Substitutions in an antibody Fv against a Lactobacillaceae ubiquitin-like domain-containing protein

Target, a ubiquitin-like domain-containing protein from Lactobacillaceae (possibly one domain of it): MIVEERWIRLELIYQKQSLDLKIRRQMTVAQLDQRLKPLLRQQFGIQTAFQLRLWQRSQKFEGSIGDLAIGDGERLIVELVAN

Starting Fv (heavy chain H: and light chain L:, each numbered sequentially; target residues take no prefix): VH: QVQLPESGPRLVKPSETLSLTCSVSGESINRDDKIWTWIRQHPGKGLEWIGNIYYDGNAKYSPSLKTRLTISIDTSKNQFYLRLNSATAADTAVYYCARFVIDFEVLGEYVITDVVWGQGTTVTVSS VL: DIVMTQSPLSLPVTPGEPASISCRSSQSLLARNGNNYLDWYLQKPGQSPQLLIYLASERASGVPDRFSGSGSGTYFTLKISRVEAEDVGVYYCMQNLQGTLTFGQGTKVEIK

Predicted structure:
Amino acid sequence: MIVEERWIRLELIYQKQSLDLKIRRQMTVAQLDQRLKPLLRQQFGIQTAFQLRLWQRSQKFEGSIGDLAIGDGERLIVELVAN
Amino acid sequence: QVQLPESGPRLVKPSETLSLTCSVSGESINRDDKIWTWIRQHPGKGLEWIGNIYYDGNAKYSPSLKTRLTISIDTSKNQFYLRLNSATAADTAVYYCARFVIDFEVLGEYVITDVVWGQGTTVTVSS
Amino acid sequence: DIVMTQSPLSLPVTPGEPASISCRSSQSLLARNGNNYLDWYLQKPGQSPQLLIYLASERASGVPDRFSGSGSGTYFTLKISRVEAEDVGVYYCMQNLQGTLTFGQGTKVEIK
């Protein structure tokens, strides 16, 4: 019996760098933001506030990921939050 | 909500096989984002990992128990199992099942952020 | 195999005062993804273990903010800023790097 796809595969992009993510569809964007902090610090040197934006989509990346109309291969852009 | 009742004989004779069942309710065991785990606790002692299994039957075992140990899964029954051969008094313990959740994977590494424990079942190995 | 060593093994406490438990691992628990694969559990008398802290410093859902975790690599600390009577029990650190688990010996916290 085939079970609903539990993973979504995204590309995380910061400037000219990228990482592949495999995340649970049940995750919220707020949870993902929290989980990404150590990764962004270690891999990209980001220690300040950031936000995620879907590449070339007007849809905001917010709420439950499972409620968003996105599929495998979508790109997430990391943007630093200016002060 | 997810519950993990353990069941099986509470008394096992020395040299016989200790067999336990974890019955999963509240979610399907046939999911690739979960790790199904056995842990035990000897009387008055700390926690000891026994082993774990994924939905596809891939298992990992504690080195100290590996030669006597089989963990298996039956996704059609929503259950996973512990078999520990050649039981001795040293196997007397409370046995827990537990379920860990994989939140995401990056750089080839799973990130695990949640767990549910069963209530535990006491197994005594004695004549 | 990764060996986890806790200190102290017994910790008598006075309610309202801080408490601290340390955990050392025989190998670094810091992964390439920037996470430390170290959890803290509390087992209250007669209960199953409950998760307090995961990934070294993240509080699990429903855990009071008087509990905090810190550390990286091979040395980790659990702190209770103001101990309450309900905090008694045995505290365990646990590594979950590479798909295997290892627990520390436990720290028994009790009211003196």

Nothing here is measured; every structure and outcome is a computed prediction.

Mutant 1. H:I102Y, H:D103S and H:L107D alter CDR-H3. H:Ile102 rests on target Trp7, H:Asp103 forms salt bridges with Arg24 and Arg35, and H:Leu107 touches Leu19 and Gln43. With these substitutions, the binder is expected to bind far less tightly, so the starting Fv remains the current lead. No reliable pose emerges. Removing an acid from two arginines and placing another beside a leucine may both hurt.

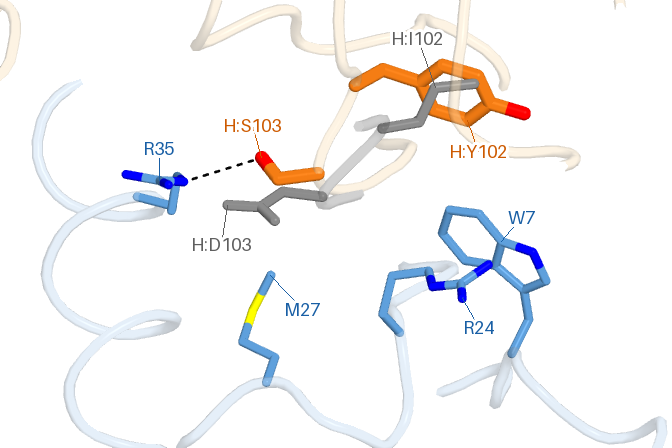
H:D103S and H:I102Y with Trp7, Arg24, Met27 and Arg35, showing old side chains in gray, new ones in orange and target residues in blue. In every panel, a dashed line is a polar contact in that particular model; a bond that most other predictions lack is treated as absent in the text.

Mutant 2. H:R31F in CDR-H1 joins H:E105G and H:L107G. H:Arg31 lies against the like-charged Arg6, H:Glu105 pairs with Lys22, and H:Leu107 touches Leu19 and Gln43. For this variant, predicted binding deteriorates. H:Phe31 meets Glu4 and Arg6, while the glycines offer only backbone hydrogen bonds, to Lys22 and Asp20. Lost packing and a floppier CDR-H3 could explain the decline.

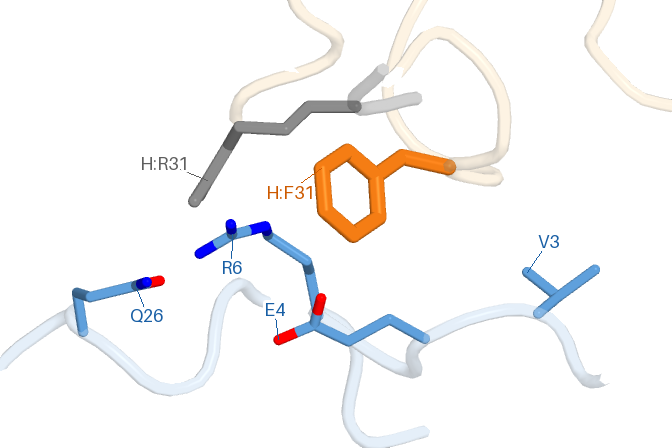
H:R31F with target Val3, Glu4, Arg6 and Gln26.

Mutant 3. H:D33G, H:F104S and L:E58S shorten side chains in three loops. H:Asp33 touches Trp7, H:Phe104 lies against Ile23 and Arg35, and L:Glu58 grazes Gln34. With these in place, the binder is predicted to bind about the same, and the current lead stays. H:Ser104 still reaches Ile23, suggesting that the ring is dispensable here. The H:Glu105 salt bridge to Lys22 also disappears, without evident net cost.

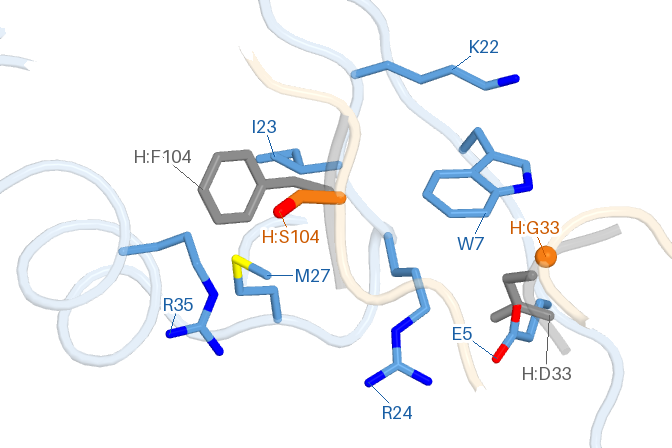
H:F104S and H:D33G with target Trp7, Ile23, Arg24 and Arg35.

Mutant 4. H:D103E lengthens the CDR-H3 acid that pairs with Arg24 and Arg35 and touches Met27. If tested, it should come out roughly level with the current lead, and it is not kept. H:Glu103 retains the Arg35 salt bridge, the Met27 contact and a backbone hydrogen bond with Arg24, but loses the Arg24 salt bridge. Either acid seems adequate in this background.

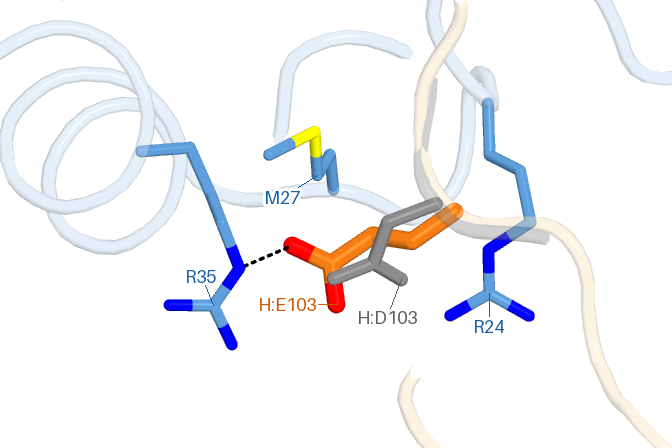
H:D103E with target Arg24, Met27 and Arg35.

Mutant 5. H:D33R, H:V101I and H:L107V replace the residues touching Trp7, Arg24, and Leu19 plus Gln43, respectively. Predicted binding after these substitutions: greatly reduced. The complex cannot be modelled with confidence. One suspect is H:Arg33, which brings positive charge toward Arg6 and Arg24, though its effect is not isolated.

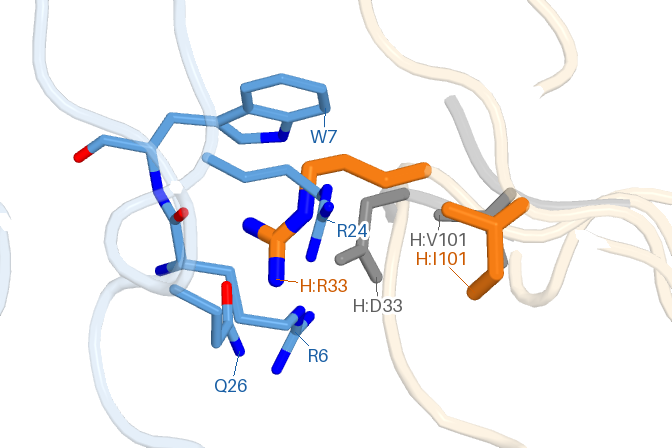
H:D33R and H:V101I, laid onto the earlier design's pose, with target Arg6, Trp7 and Arg24.

Mutant 6. H:D32V removes a CDR-H1 acid that pairs with Arg6 and hydrogen-bonds to Trp7. With it, the binder is expected to bind about as tightly, leaving the current lead unchanged. H:Val32 nestles against Val3, Arg6 and Trp7, H:Ser28 and H:Asn30 gain hydrogen bonds to Glu4, and H:Arg31 leaves Arg6. New contacts and reduced repulsion may offset the lost bonds.

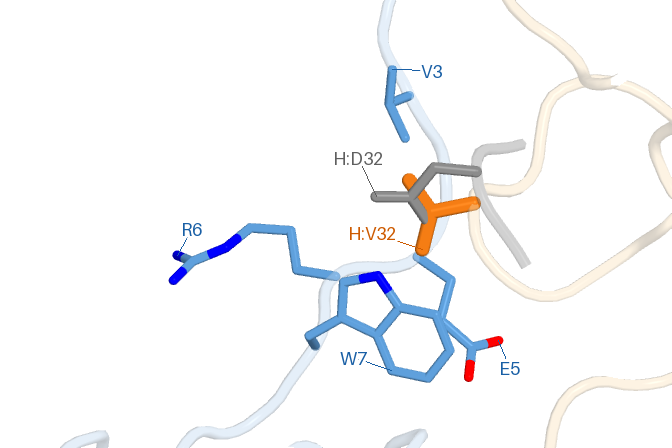
H:D32V with target Val3, Glu5, Arg6 and Trp7.

Mutant 7. H:D33G accompanies L:R32S and L:Y54W. H:Asp33 touches Trp7, L:Arg32 in CDR-L1 makes backbone hydrogen bonds to Gln42 and Gln43, and framework L:Tyr54 hydrogen-bonds to Arg35. For this variant, modelled binding deteriorates sharply. No dependable pose is found. Since mutant 3 tolerates H:D33G, the light-chain substitutions are the likelier cause.

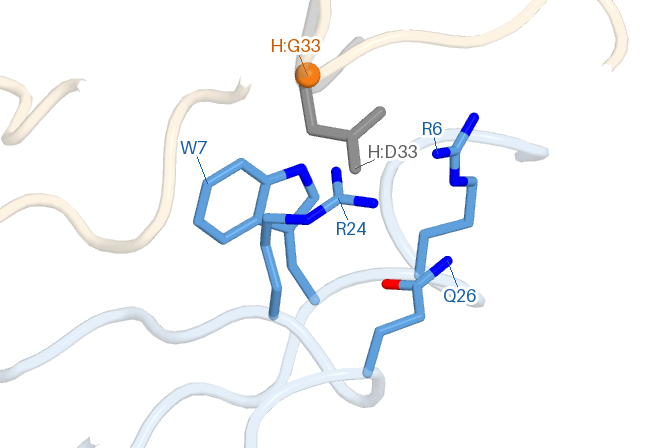
H:D33G with target Arg6, Trp7, Arg24 and Gln26.

Mutant 8. H:E105K comes with L:R32Q and L:G34S. H:Glu105 pairs with Lys22, L:Arg32 bonds to Gln42 and Gln43, and L:Gly34 brushes Pro38 and Gln42. With these in place, the binder is predicted to bind much worse. Its placement is too uncertain to give contacts. Repulsion between H:Lys105 and Lys22 is a reasonable guess, although the CDR-L1 changes may contribute.

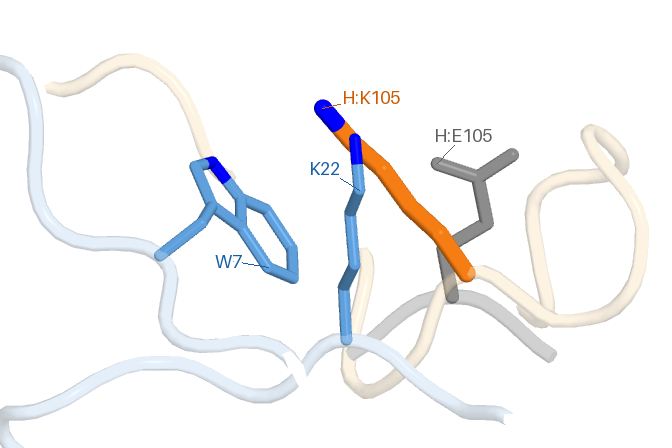
H:E105K with target Trp7 and Lys22.

Mutant 9. H:D56N in CDR-H2 and L:T100L in CDR-L3 change residues with no lasting target contact. If tested, the pair should come out about level with the current lead, and it is dropped. Neither new side chain engages the target, which probably explains the indifference.

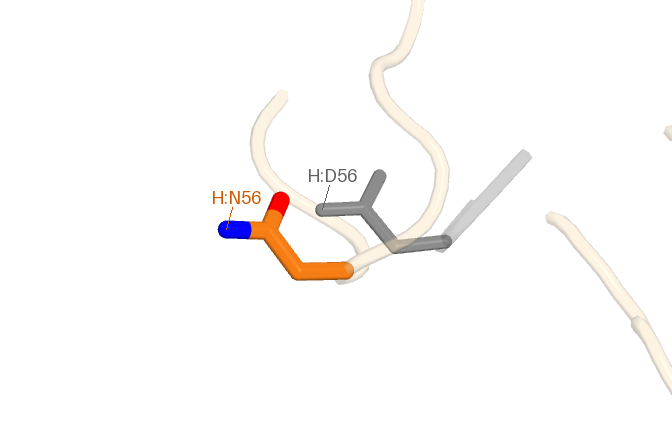
H:D56N, with no target residue near enough to draw.

Mutant 10. H:R31L replaces the arginine beside Arg6, and H:L107I reshapes the side chain touching Leu19 and Gln43. Predicted binding after these substitutions: improved, and both enter the current lead. H:Leu31 lies against Glu4 and Arg6, while H:Ile107 keeps Leu19 and adds a backbone hydrogen bond with Asp20. Removing a repulsive charge may help, as may a beta-branched residue suited to pairing with a target strand; the two cannot be separated.

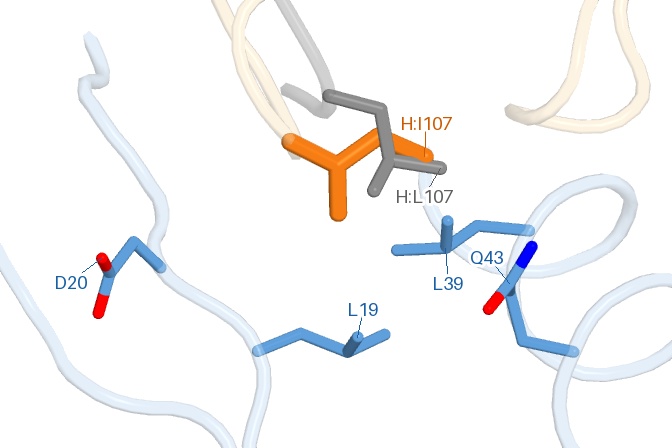
H:L107I with target Leu19, Asp20, Leu39 and Gln43.

Mutant 11. L:N35Y enlarges a CDR-L1 residue resting on Pro38 in the target's helical region. With it, the binder is expected to bind less tightly than the current lead. L:Tyr35 touches Pro38, Leu39 and Gln42 and hydrogen-bonds to the Leu39 backbone, while H:Asn30 loses Val3. These mostly richer contacts do not explain the decline.

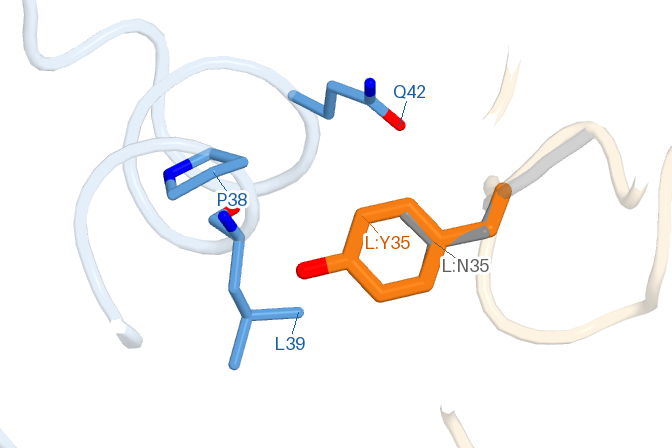
L:N35Y, with the old binder laid onto the new pose, beside target Pro38, Leu39 and Gln42.

Mutant 12. H:D103E is made in the current lead, where H:Asp103 pairs with Arg35. For this variant, computed binding deteriorates. H:Glu103 keeps that salt bridge and adds contacts with Arg24 and Met27, but H:Ile107 loses Leu19. In this background, the longer acid may shift the loop at the expense of packing farther along.

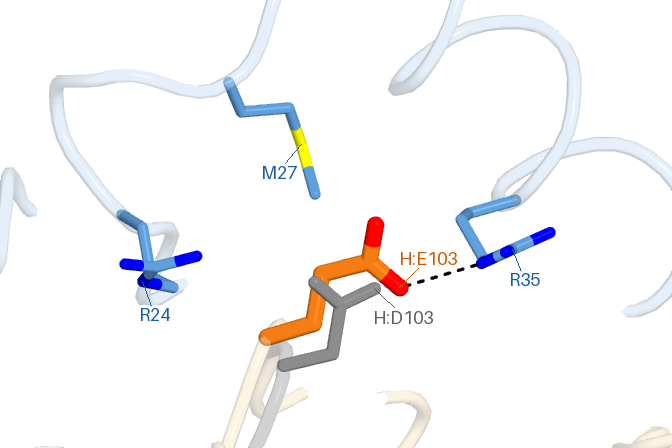
H:D103E with target Arg24, Met27 and Arg35.

Mutant 13. H:A59T, H:D103E and H:V106L are combined. H:Ala59 in CDR-H2 has no stable contact, H:Asp103 pairs with Arg35, and H:Val106 touches Leu21 and Leu39. With these in place, the binder is predicted to bind better, and all three join the current lead. H:Glu103 bonds to Arg24 and Arg35, H:Leu106 and H:Ile107 both meet Leu39, and H:Thr59 stays off the target. As H:D103E alone is unfavorable in mutant 12, its companions appear to make the difference, perhaps through fuller packing around Leu39.

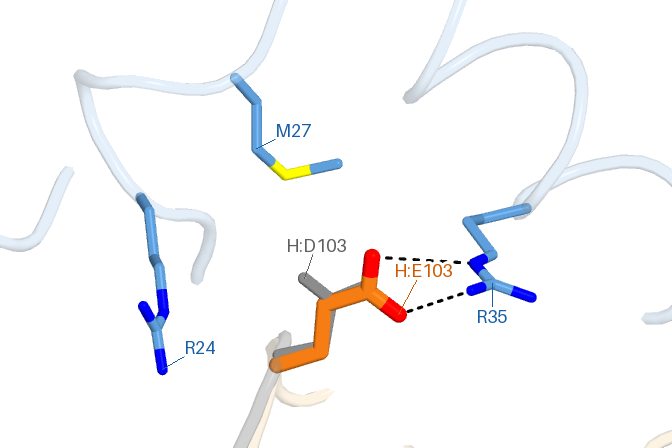
H:D103E with target Arg24, Met27 and Arg35.

Mutant 14. H:K34I removes a CDR-H1 positive charge near Arg6 and Arg24, and H:E105R reverses the charge paired with Lys22. If tested, this mutant should come out far behind the current lead. It yields no trustworthy pose. As in mutant 8, a positive residue facing Lys22 is the likely problem, outweighing any relief at H:34.

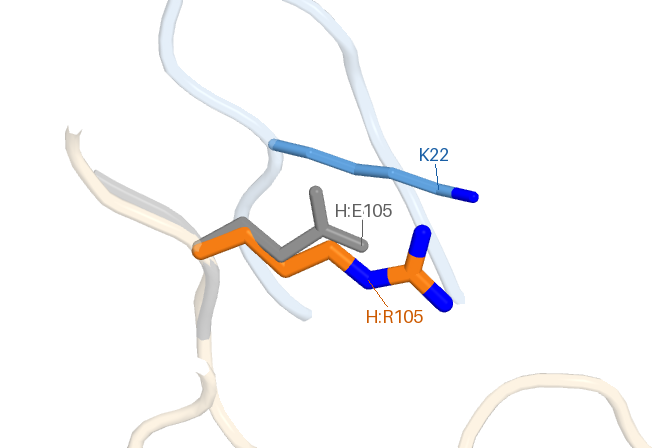
H:E105R with target Lys22.

Mutant 15. H:I102L accompanies L:N33S and L:Y54F. H:Ile102 and L:Asn33 make backbone hydrogen bonds to Arg24 and Leu39, respectively, and L:Tyr54 hydrogen-bonds to Arg35. Predicted binding after these substitutions: greatly reduced. L:Ser33 preserves its bond, but H:Leu102 and L:Phe54 merely lean on Trp7 and Arg35, and H:Asp33 loses a salt bridge to Arg6. Weaker polar engagement of these arginines may account for the drop.

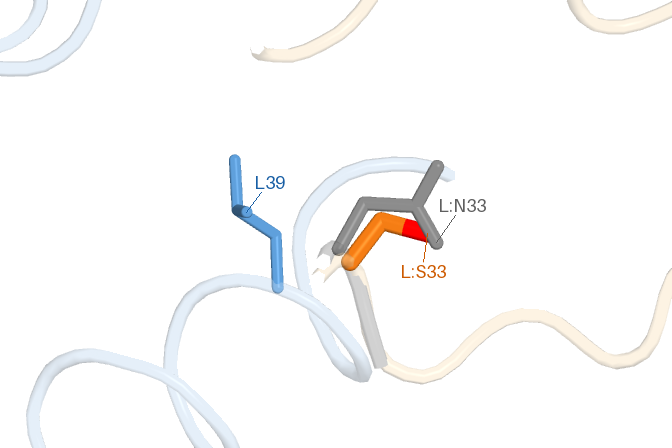
L:N33S with target Leu39.

Mutant 16. L:R32S shortens the CDR-L1 residue whose backbone bonds to Gln43. With it, the binder is expected to bind less tightly. L:Ser32 keeps that bond, so local contacts offer no explanation. Elsewhere, H:Ile102 trades its Arg24 hydrogen bond for contact with Trp7, suggesting an indirect effect on the pose.

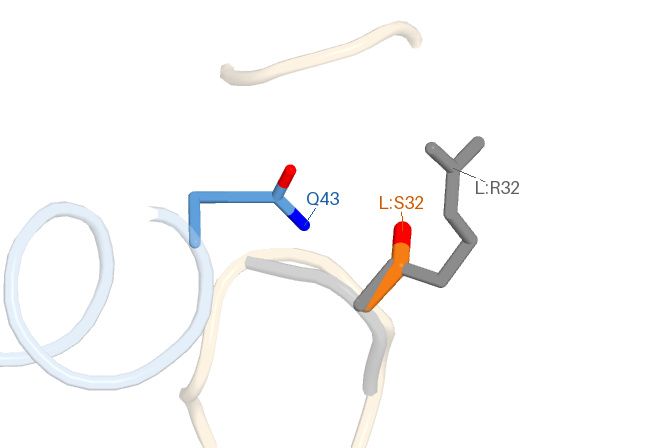
L:R32S with target Gln43.

Mutant 17. L:N35Y is made in the current lead, where L:Asn35 still rests on Pro38. For this variant, predicted binding improves, and the substitution is carried forward. L:Tyr35 keeps Pro38 and hydrogen-bonds to the backbone of target Arg35, rather than that of Leu39 as in mutant 11. H:Lys34 also loses its proximity to Arg24. The substitutions from mutant 13 may let the ring sit more comfortably on the helical surface.

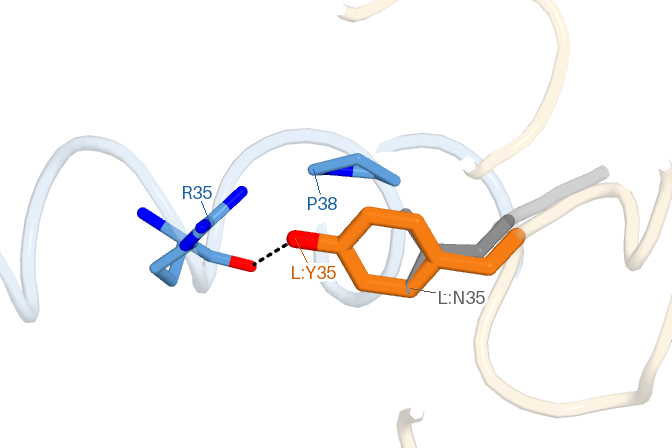
L:N35Y with target Arg35 and Pro38.

Mutant 18. H:D33R, H:Y55N and H:L106Y span the heavy-chain CDRs. H:Asp33 now forms salt bridges with Arg6 and Arg24, H:Tyr55 touches Val3, and H:Leu106 touches Leu39. With these in place, the binder is predicted to bind much worse. H:Arg33 forfeits the salt bridges and approaches Lys22, and H:Asn55 lets go of the target. H:Tyr106 spreads across Leu21, Arg35, Leu36 and Leu39. Charge reversal is again a suspect, as in mutant 5, but the other substitutions may share the blame.

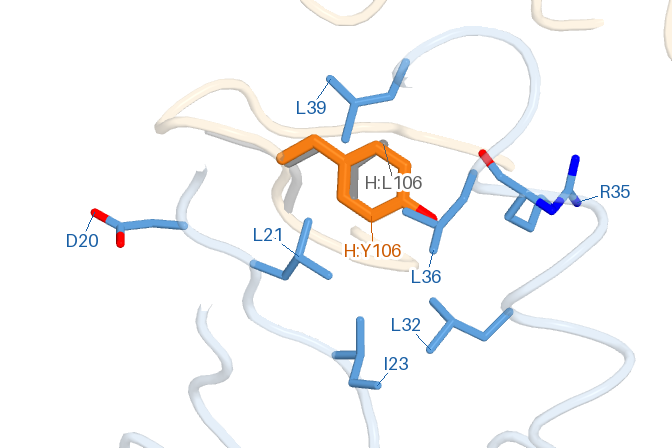
H:L106Y with target Leu21, Arg35, Leu36 and Leu39.

The best design overall is mutant 17, which carries H:R31L, H:A59T, H:D103E, H:V106L, H:L107I and L:N35Y and is predicted to bind far better than the start, with a confidently modelled interface.

Final Fv: VH: QVQLPESGPRLVKPSETLSLTCSVSGESINLDDKIWTWIRQHPGKGLEWIGNIYYDGNTKYSPSLKTRLTISIDTSKNQFYLRLNSATAADTAVYYCARFVIEFELIGEYVITDVVWGQGTTVTVSS VL: DIVMTQSPLSLPVTPGEPASISCRSSQSLLARNGYNYLDWYLQKPGQSPQLLIYLASERASGVPDRFSGSGSGTYFTLKISRVEAEDVGVYYCMQNLQGTLTFGQGTKVEIK

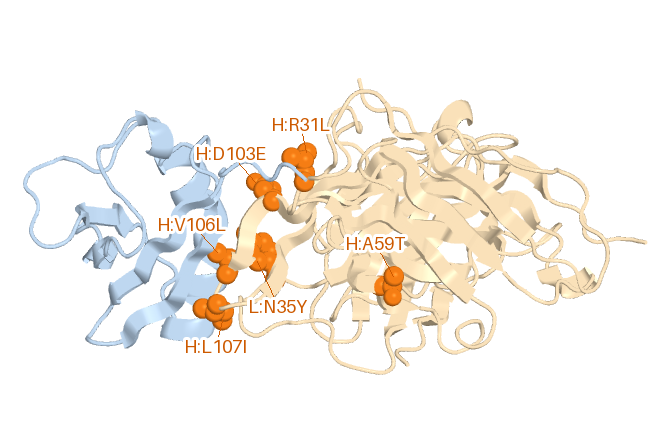
The whole final complex, with the target in pale blue, the binder in pale orange and side chains that differ from the start as orange spheres.

The predictions favor a binder that meets this target's basic residues with acids: H:Asp33 at Arg6 and Arg24, H:Glu105 beside Lys22, and an acid at H:103 for Arg35, its best length depending on the background. They also favor a CDR-H3 whose backbone bonds to Asp20, Lys22 and Arg24 while aliphatic H:Leu106 and H:Ile107 cover Leu39 and Leu19. An uncharged H:31 seems to suit its place near Arg6. On the helical face, L:Arg32 is preferred over serine, and L:Tyr35 helps only after the substitutions of mutant 13. H:32 accepts valine, and H:104 accepts serine in one combination.

The predictions disfavor positive residues at H:33 or H:105, glycine at H:105, glycine or aspartate at H:107, and replacement of H:Ile102 or L:Tyr54, although all these warnings rest on combined substitutions. Extra contacts alone do not ensure better predicted binding, and a substitution rejected in one background can merit another try once its surroundings change.